# Fitting a helical minibinder to an N-acetyltransferase surface

How can a small protein cover exposed hydrophobic side chains while accommodating the charges beside them? That was the problem at this site on a bacterial N-acetyltransferase domain-containing protein, where methionine, leucine and valine lay among lysines and a glutamate. Nonpolar groups benefit from leaving water, whereas charged groups need either water or a polar partner.

All structures and outcomes here were computed rather than measured, with each change in binding reflecting how a structure prediction model rated that variant's interface.

Target sequence: MKVKLIKLTNDYQEELAEMLSEWKRDQEIHHTNRSPSAIFRHDYHDFDDYLAKLENRVERDGRVPESVFFLLDEERDRLVGAVTIRHYLTDSLLQTGGHIATGIRPSERRKGYATEMIRLALIECQKLGISKVLMTCDKENVGSAKSIMKNGGLLENEFVNSEGQIEQRYWISVH

Starting binder sequence: MPITRERLYAEYFDAANAAFKAYLAAPGPRGDPEAADRAWRRFDRLLDRFVELDEELRREEEQ

Co-folded model of the target and the binder:
């Protein structure tokens, strides 16, 4: 598996549109939450505007600075996922959401991409000076739990969220 | 009879977490490098099995 995290550029406009179109259809059919939320926040049909707004560089409107990366399968030149890194936690993010939000393109799920993407994202966390990384997932999302645990996530606790679902909170130590 | 969700977590998920904690507590490479490796392999196997059994249980629930 040859993958890397990239920052989005105009070169990937068509590939991004295909990925997000596929993902939005999947979310409508299965009624799933959109993660990572940052990549769905703005209209990619205005791509220059989309790129300009994709990352928060400063805290604004209750959102912390957030880096956004896409997972590229290098052999196929295909976007297969996205990961975002919040540079610090608010009280809300400390409860749920955490530092890292991830998503794998629906057609590319259950191929090991999530585990590798988290590994790569932890290297980016190190560069940002984040030595203790919080990740959360629904307990029923055992694939996410596996990917977090394979990256050294230690379960701190579980809680019932406002929707009645059990969420798990994991901490990962980064050097 | 299929495994219950309660037993799935007790026998695989919790056991995998315990194995990972054993991995972290294992003597360093200068002490007993095989202990860390054994703990990691146990963790890895239990966690893979947990996911496999969860998938089987979900398929049965959909039928």
């Amino acid at each position: 598996m040859k993958v890397k995290l990239i920052k989005l550029t105009n070169d990937y406009q068509e590939e991004l549109a295909e990925m997000l179109s596929e993902w939005k259809r999947d979310q409508e059919i299965h009624h799933t939450n959109r993660s990572p939320s940052a990549i769905f926040r703005h209209d990619y049909h205005d791509f220059d505007d989309y790129l300009a707004k994709l990352e928060n560089r400063v805290e604004r409107d209750g959102r912390v600075p957030e880096s956004v990366f896409f997972l590229l399968d290098e052999e196929r030149d295909r976007l297969v996922g996205a990961v975002t890194i919040r540079h610090y936690l608010t009280d809300s993010l400390l409860q749920t959401g955490g530092h890292i939000a991830t998503g794998i393109r629906p057609s590319e799920r259950r191929k090991g991409y999530a585990t590798e993407m988290i590994r790569l994202a932890l290297i980016e966390c190190q560069k940002l000076g984040i030595s203790k990384v919080l990740m959360t997932c629904d307990k029923e999302n055992v694939g996410s739990a596996k990917s977090i645990m394979k990256n050294g996530g230690l379960l701190e606790n579980e809680f019932v969220n406002s929707e009645g679902q059990i969420e798990q909170r994991y901490w990962i130590s980064v050097h | 009879m299929p495994i219950t969700r309660e037993r799935l977590y007790a026998e695989y998920f919790d056991a995998a977490n315990a194995a990972f904690k054993a991995y972290l507590a294992a003597p360093g490479p200068r002490g007993d490098p095989e202990a860390a490796d054994r703990a990691w392999r146990r963790f890895d196997r239990l966690l893979d099995r947990f996911v496999e059994l969860d998938e089987e249980l979900r398929r049965e629930e959909e039928q």

The 63-residue binder presented two helices to the target. On the first, Y9, F13, F20 and L24 ran from target K139 across to L154. On the second, F43, L47, F50 and V51 faced the target helix bearing V142, K146, M149 and K150, while D44 and D48 formed salt bridges with its lysines.

Each variant was compared with the baseline, meaning the best design up to that point. Every replacement was made in the binder.

## Variant 1: R58K

R58, near the end of the second helix, rested against target E140 and donated a hydrogen bond to its backbone. With lysine in its place, the design ranked higher, and R58K entered the baseline.

K58 kept the hydrogen bond but no longer packed against E140. A compact amino group may have served that backbone more easily than arginine's broad guanidinium, although the contacts alone did not explain the gain.

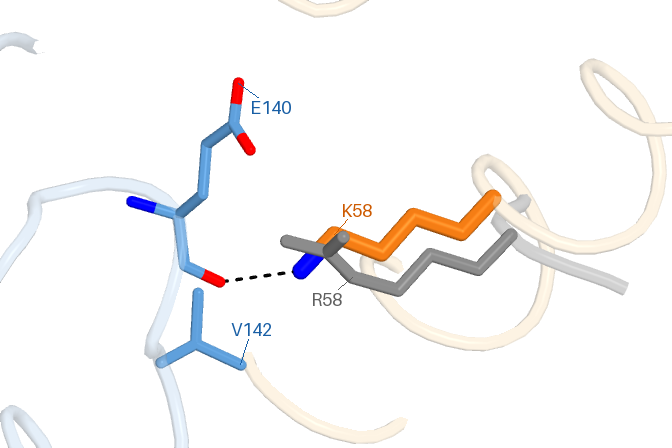
R58K beside target E140 and V142, with the old side chain in gray, the new one in orange and target residues in blue. Each close-up shows one of several predicted models, with close polar atoms joined by dashes; the text follows the consensus of the predictions, so the two can differ.

## Variant 2: D54E

One helical turn away, D54 lay against target V142. Glutamate, which has the same charge on a chain one carbon longer, was predicted to boost binding and was carried forward.

E54 still touched V142 and found no new partner. Its extra methylene might have fitted the valine better in this setting, but nothing in the contacts established a general need for the longer acid.

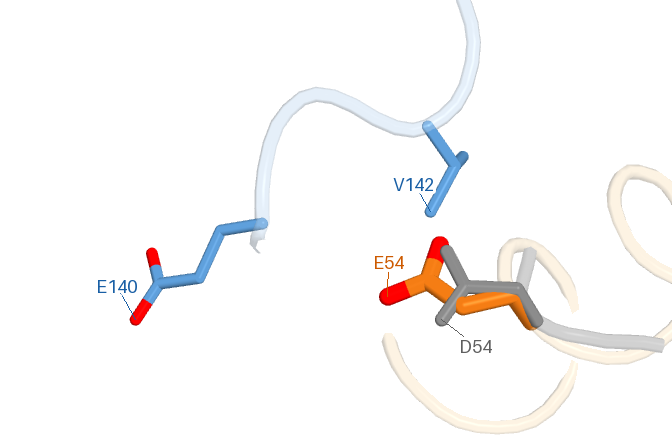
D54E shown with target E140 and V142.

## Variant 3: F13I/K58V

Two β-branched residues went in together. Isoleucine replaced F13, which covered target M149 and L155 from the first helix, and valine replaced K58, the hydrogen-bond donor to target E140. The result was a far poorer predicted binder, so the baseline stood.

The model could not place this variant reliably on the target. Isoleucine lacks the reach of a phenyl ring, and valine's side chain cannot donate a hydrogen bond, so either replacement, or both, could have been responsible.

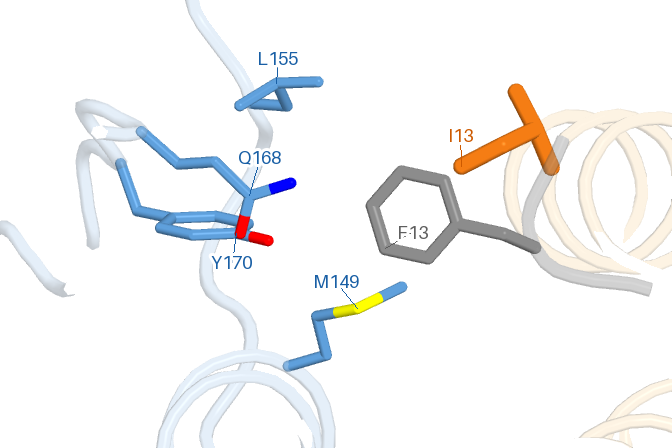
F13I laid onto the earlier design's pose, near target M149, L155, Q168 and Y170.

## Variant 4: P29G

P29 sat in the loop between the binder's helices and had no consistent contact with the target. The glycine variant ranked much lower and was dropped.

No dependable binding arrangement emerged. Proline restricts the backbone while glycine frees it, so the loop may have lost stiffness that helped align the helices. A residue need not touch the target to influence an interface.

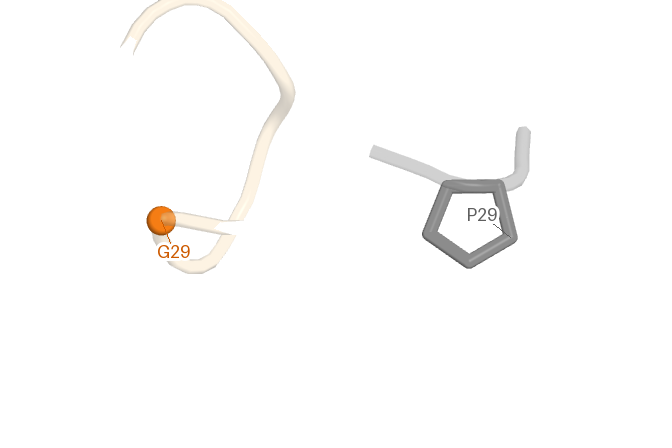
P29G laid onto the earlier design's pose, with no target residue close enough to be drawn.

## Variant 5: W40R

On the second helix, W40 only grazed target K150. Exchanging it for arginine was predicted to diminish binding sharply, and tryptophan stayed.

The variant's position on the target was uncertain. Arginine would have brought positive charge close to a lysine, and removing the large indole ring may also have disturbed the binder's own packing.

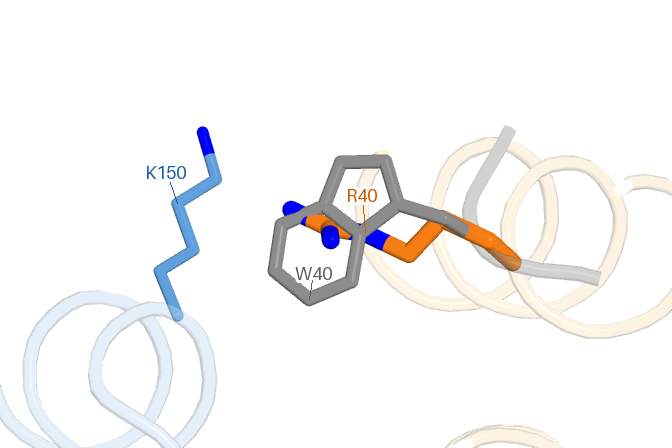
W40R next to target K150.

## Variant 6: D44Y/L47Y

Tyrosines replaced two neighbors on the second helix: D44, which formed a salt bridge with target K150, and L47, which nestled among target K146, M149 and K150. This pair ranked far lower than the baseline and was not kept.

The model found no convincing complex. Losing the acid removed a charge partner for K150, while a ring at position 47 may have crowded the target helix. The variant could not separate these effects.

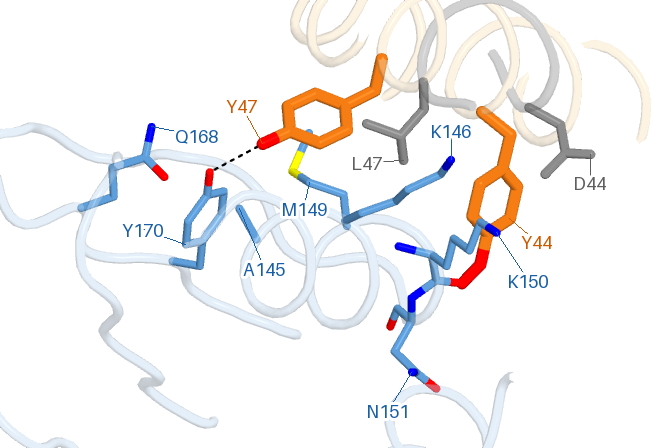
D44Y/L47Y amid target residues including K146, M149 and K150.

## Variant 7: F13L/K58R

Here leucine replaced the F13 ring that lay on target M149 and L155, while K58, bonded to the backbone of target E140, reverted to arginine. A much poorer predicted binder resulted, leaving the baseline unchanged.

There was no trustworthy pose to inspect. Arginine at position 58 had been compatible with a defined interface in the starting design, which cast more suspicion on the lost ring, though F13L was not tested alone.

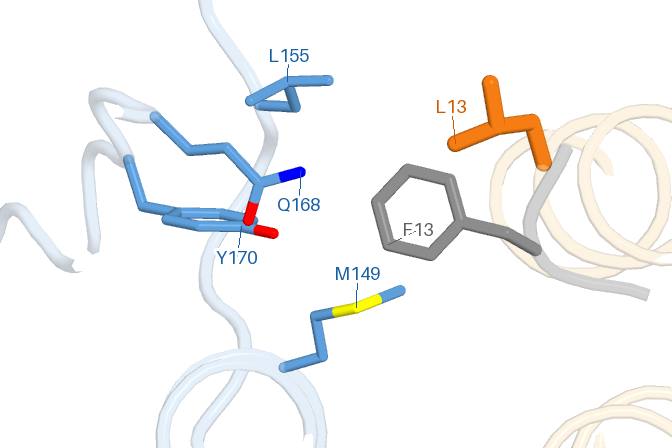
F13L laid onto the earlier design's pose, with target M149, L155, Q168 and Y170.

## Variant 8: Y9E

Y9, early in the first helix, leaned on target K139. Glutamate, carrying a charge opposite to the lysine's, was predicted to diminish binding greatly, and the replacement was discarded.

The model did not settle on a binding geometry. A lysine offers a hydrocarbon stem as well as a charged tip, and an aromatic ring lying along that stem may have been worth more than a possible salt bridge exposed to water.

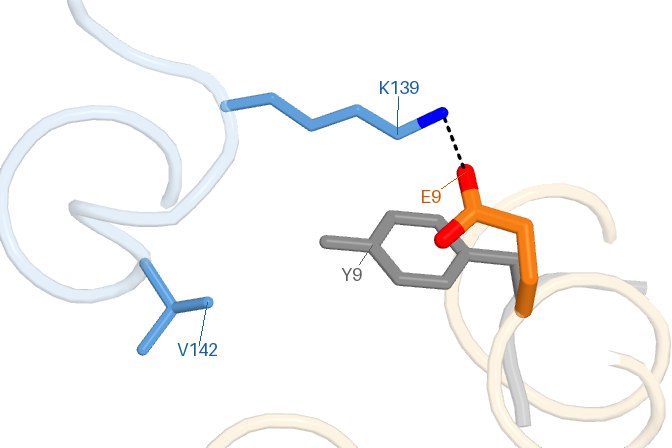
Y9E near target K139 and V142.

## Variant 9: F20L

Further along the first helix, F20 met target G152 and L154, where a loop led into a strand. Leucine at this position made a better predicted binder, which became the baseline.

L20 preserved those contacts and also reached target M149. Elsewhere, binder N17 now touched M149, L24 met G152, and W40 settled against K150. Glycine has no side chain, so its backbone invites a close approach. The smaller leucine probably let the binder seat itself where the ring had held it away.

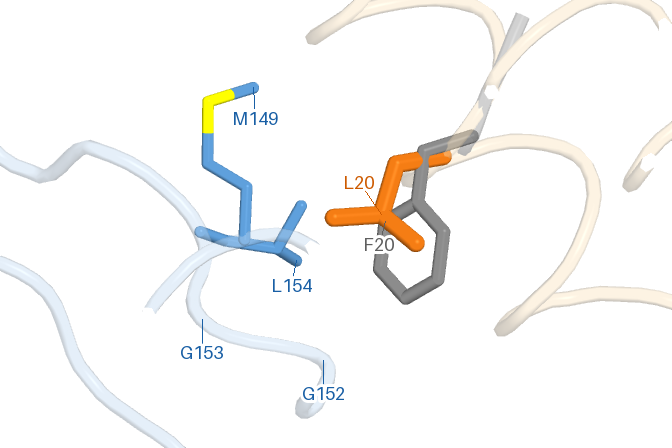
F20L facing target M149, G152, G153 and L154.

## Variant 10: Y9R

Y9, still resting on target K139, was next exchanged for arginine. The variant ranked much lower, so tyrosine remained.

R9 made no lasting contact with the target. Repulsion from K139 may have contributed, but since both a negative and a positive replacement had fared badly, loss of tyrosine's packing was the simpler shared explanation.

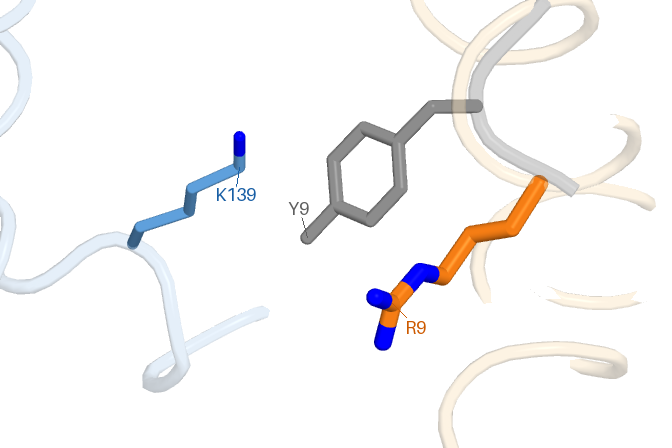
Y9R alongside target K139.

## Variant 11: F13V

This time F13, the partner of target M149 and L155, was changed on its own, to valine. The replacement was predicted to diminish binding severely and was not retained.

The binder could no longer be positioned with confidence, which showed that a change at position 13 alone could unsettle the predicted interface. Together with the isoleucine and leucine variants, it suggested that hydrophobicity was insufficient here without the ring's reach and flat face.

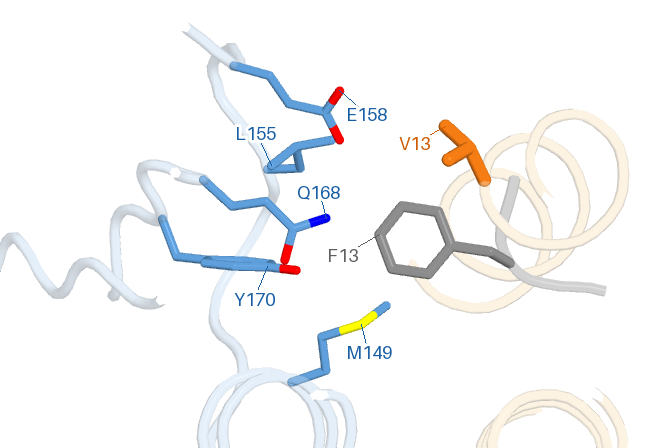
F13V laid onto the earlier design's pose, among target M149, L155, E158, Q168 and Y170.

## Variant 12: L47R

In the current baseline, L47 was tucked against target K146 and M149. Introducing arginine produced a far poorer predicted binder, and the baseline was unchanged.

No reliable pose was obtained. A guanidinium group here would probably have been partly buried against methionine and flanked by the positive charges of target K146 and K150, an unfavorable setting on both counts.

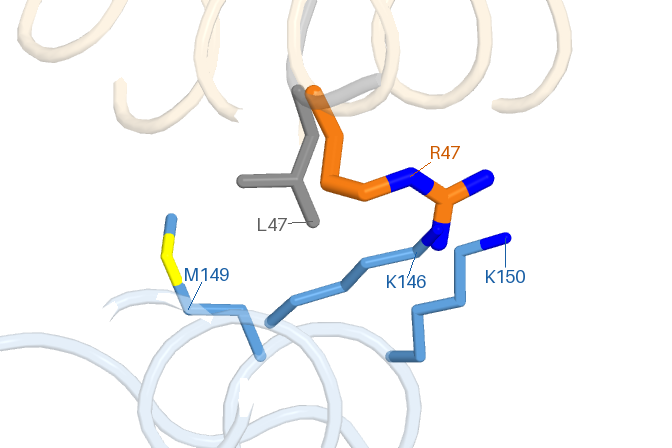
L47R laid onto the earlier design's pose, beside target K146, M149 and K150.

## Variant 13: N17R

N17, midway along the first helix, had touched target M149 since the F20L replacement. With arginine there, the design ranked far lower and was set aside.

Its placement was too uncertain to reveal new contacts. Position 17 lay between binder F13 and L20 on the same helical face, so a long, charged side chain may have intruded on their hydrophobic packing.

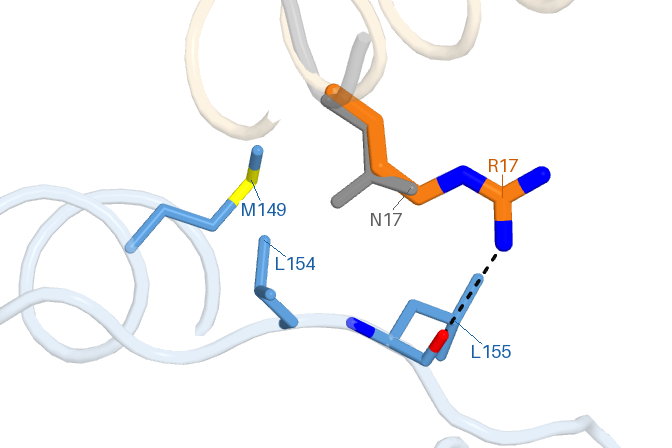
N17R with target M149, L154 and L155.

## Variant 14: L47F

Phenylalanine offered a larger but still nonpolar substitute for L47, which contacted target K146 and M149. It was predicted to diminish binding steeply, so leucine was retained.

Again the model gave no credible arrangement, and this time charge could not be the cause. Phenylalanine, arginine and the tyrosine tried alongside D44Y are all larger than leucine, so limited room was an explanation that fitted them all.

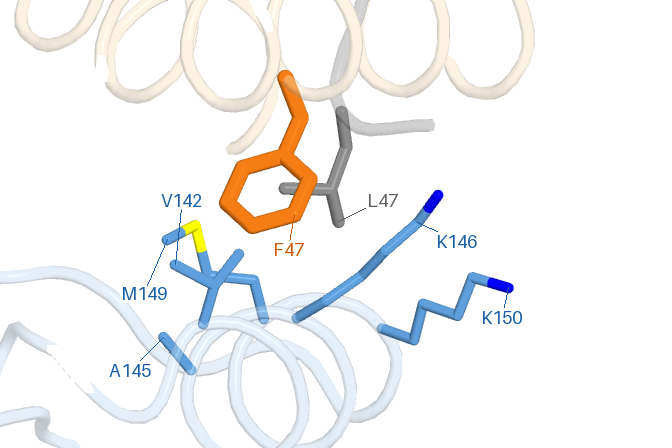
L47F against target V142, A145, K146, M149 and K150.

## Variant 15: K21R/E54D

Both replacements preserved charge. K21 on the first helix, lying against target L154, became arginine, while E54, touching target V142, returned to aspartate. The combination ranked higher and became the baseline.

R21 and D54 kept their predecessors' partners, and binder N17 lost its contact with target M149, so the contacts offered no clear explanation. Because D54E had helped earlier, arginine's broader surface against L154 was a plausible contributor. However, neither replacement was isolated, and the preference at position 54 could have shifted after F20L.

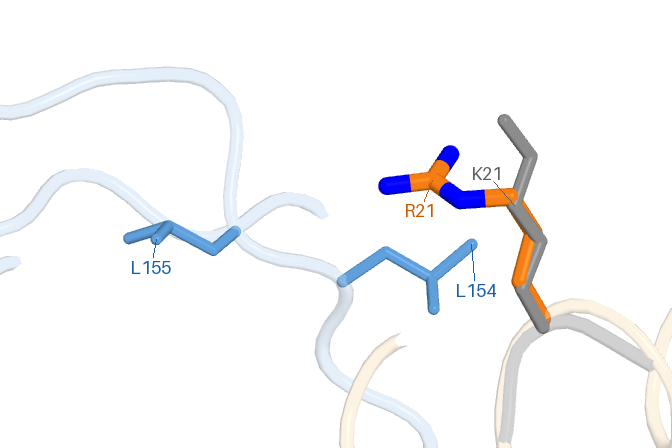
K21R near target L154 and L155.

## Variant 16: L20F/D54E

L20, which touched target M149, G152 and L154, reverted to phenylalanine, and D54, against target V142, was lengthened to glutamate again. This was a much poorer predicted binder, and neither replacement was kept.

E54 still met V142, but F20 reached only G152 and L154. Binder L24 lost its packing with G152, as did W40 with K150, although D48 gained a salt bridge to K150. These losses largely mirrored the gains from F20L, pointing to the ring as the likelier cause without excluding a role for E54.

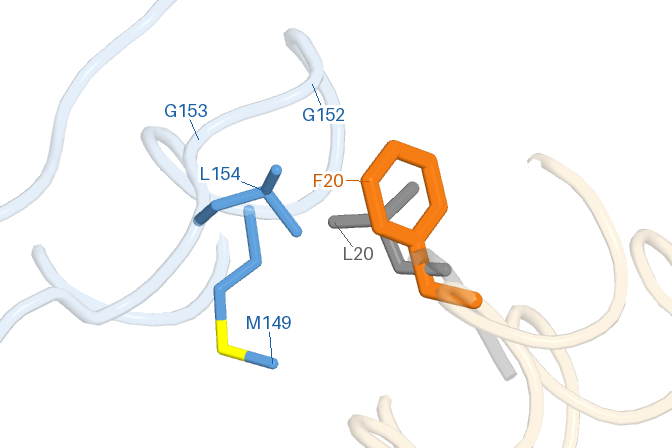
L20F beside target M149, G152, G153 and L154.

## The resulting design: F20L/K21R/R58K

The best design overall was variant 15. It ranked far higher than the starting binder, and its interface was predicted with confidence. It carried F20L, K21R and R58K, with position 54 back at its original aspartate.

Final binder sequence: MPITRERLYAEYFDAANAALRAYLAAPGPRGDPEAADRAWRRFDRLLDRFVELDEELKREEEQ

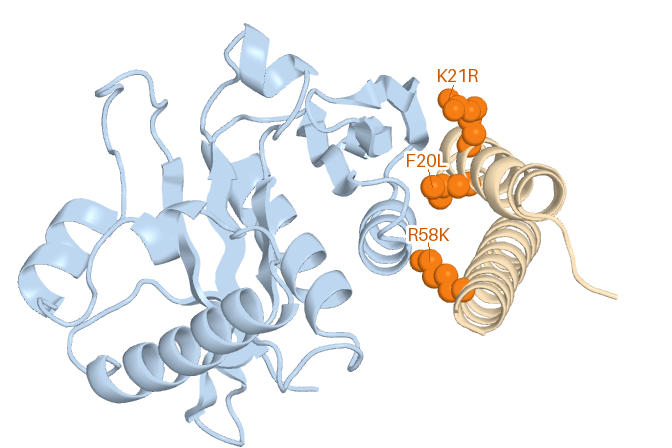
The whole final complex, with the target in pale blue, the binder in pale orange and the side chains of F20L/K21R/R58K as orange spheres.

## What this target wanted from a binder

The predictions favored a closely fitted hydrophobic center around target M149, built from binder F13, L20, F43 and L47. Size preferences were local: an aromatic ring suited position 13, whereas leucine was preferred to phenylalanine at both 20 and 47. Binder R21 and L24 extended the interface over target L154, while F50 and D54 covered V142 and V51 met K146. The choice of acid at position 54 remained unsettled.

Around that center, the favored design met the target's lysines with both rings and acids. Y9 and W40 lay against K139 and K150, respectively, while D44 paired with K150 and D48 with K146. At position 58, lysine was the preferred hydrogen-bond donor to the backbone of target E140.

The predictions argued against smaller aliphatic residues at 13, extra bulk at 20 or 47, a charge of either sign at 9, and arginine at 17, 40 or 47. They also favored proline over glycine at 29, in the loop joining the two binding helices.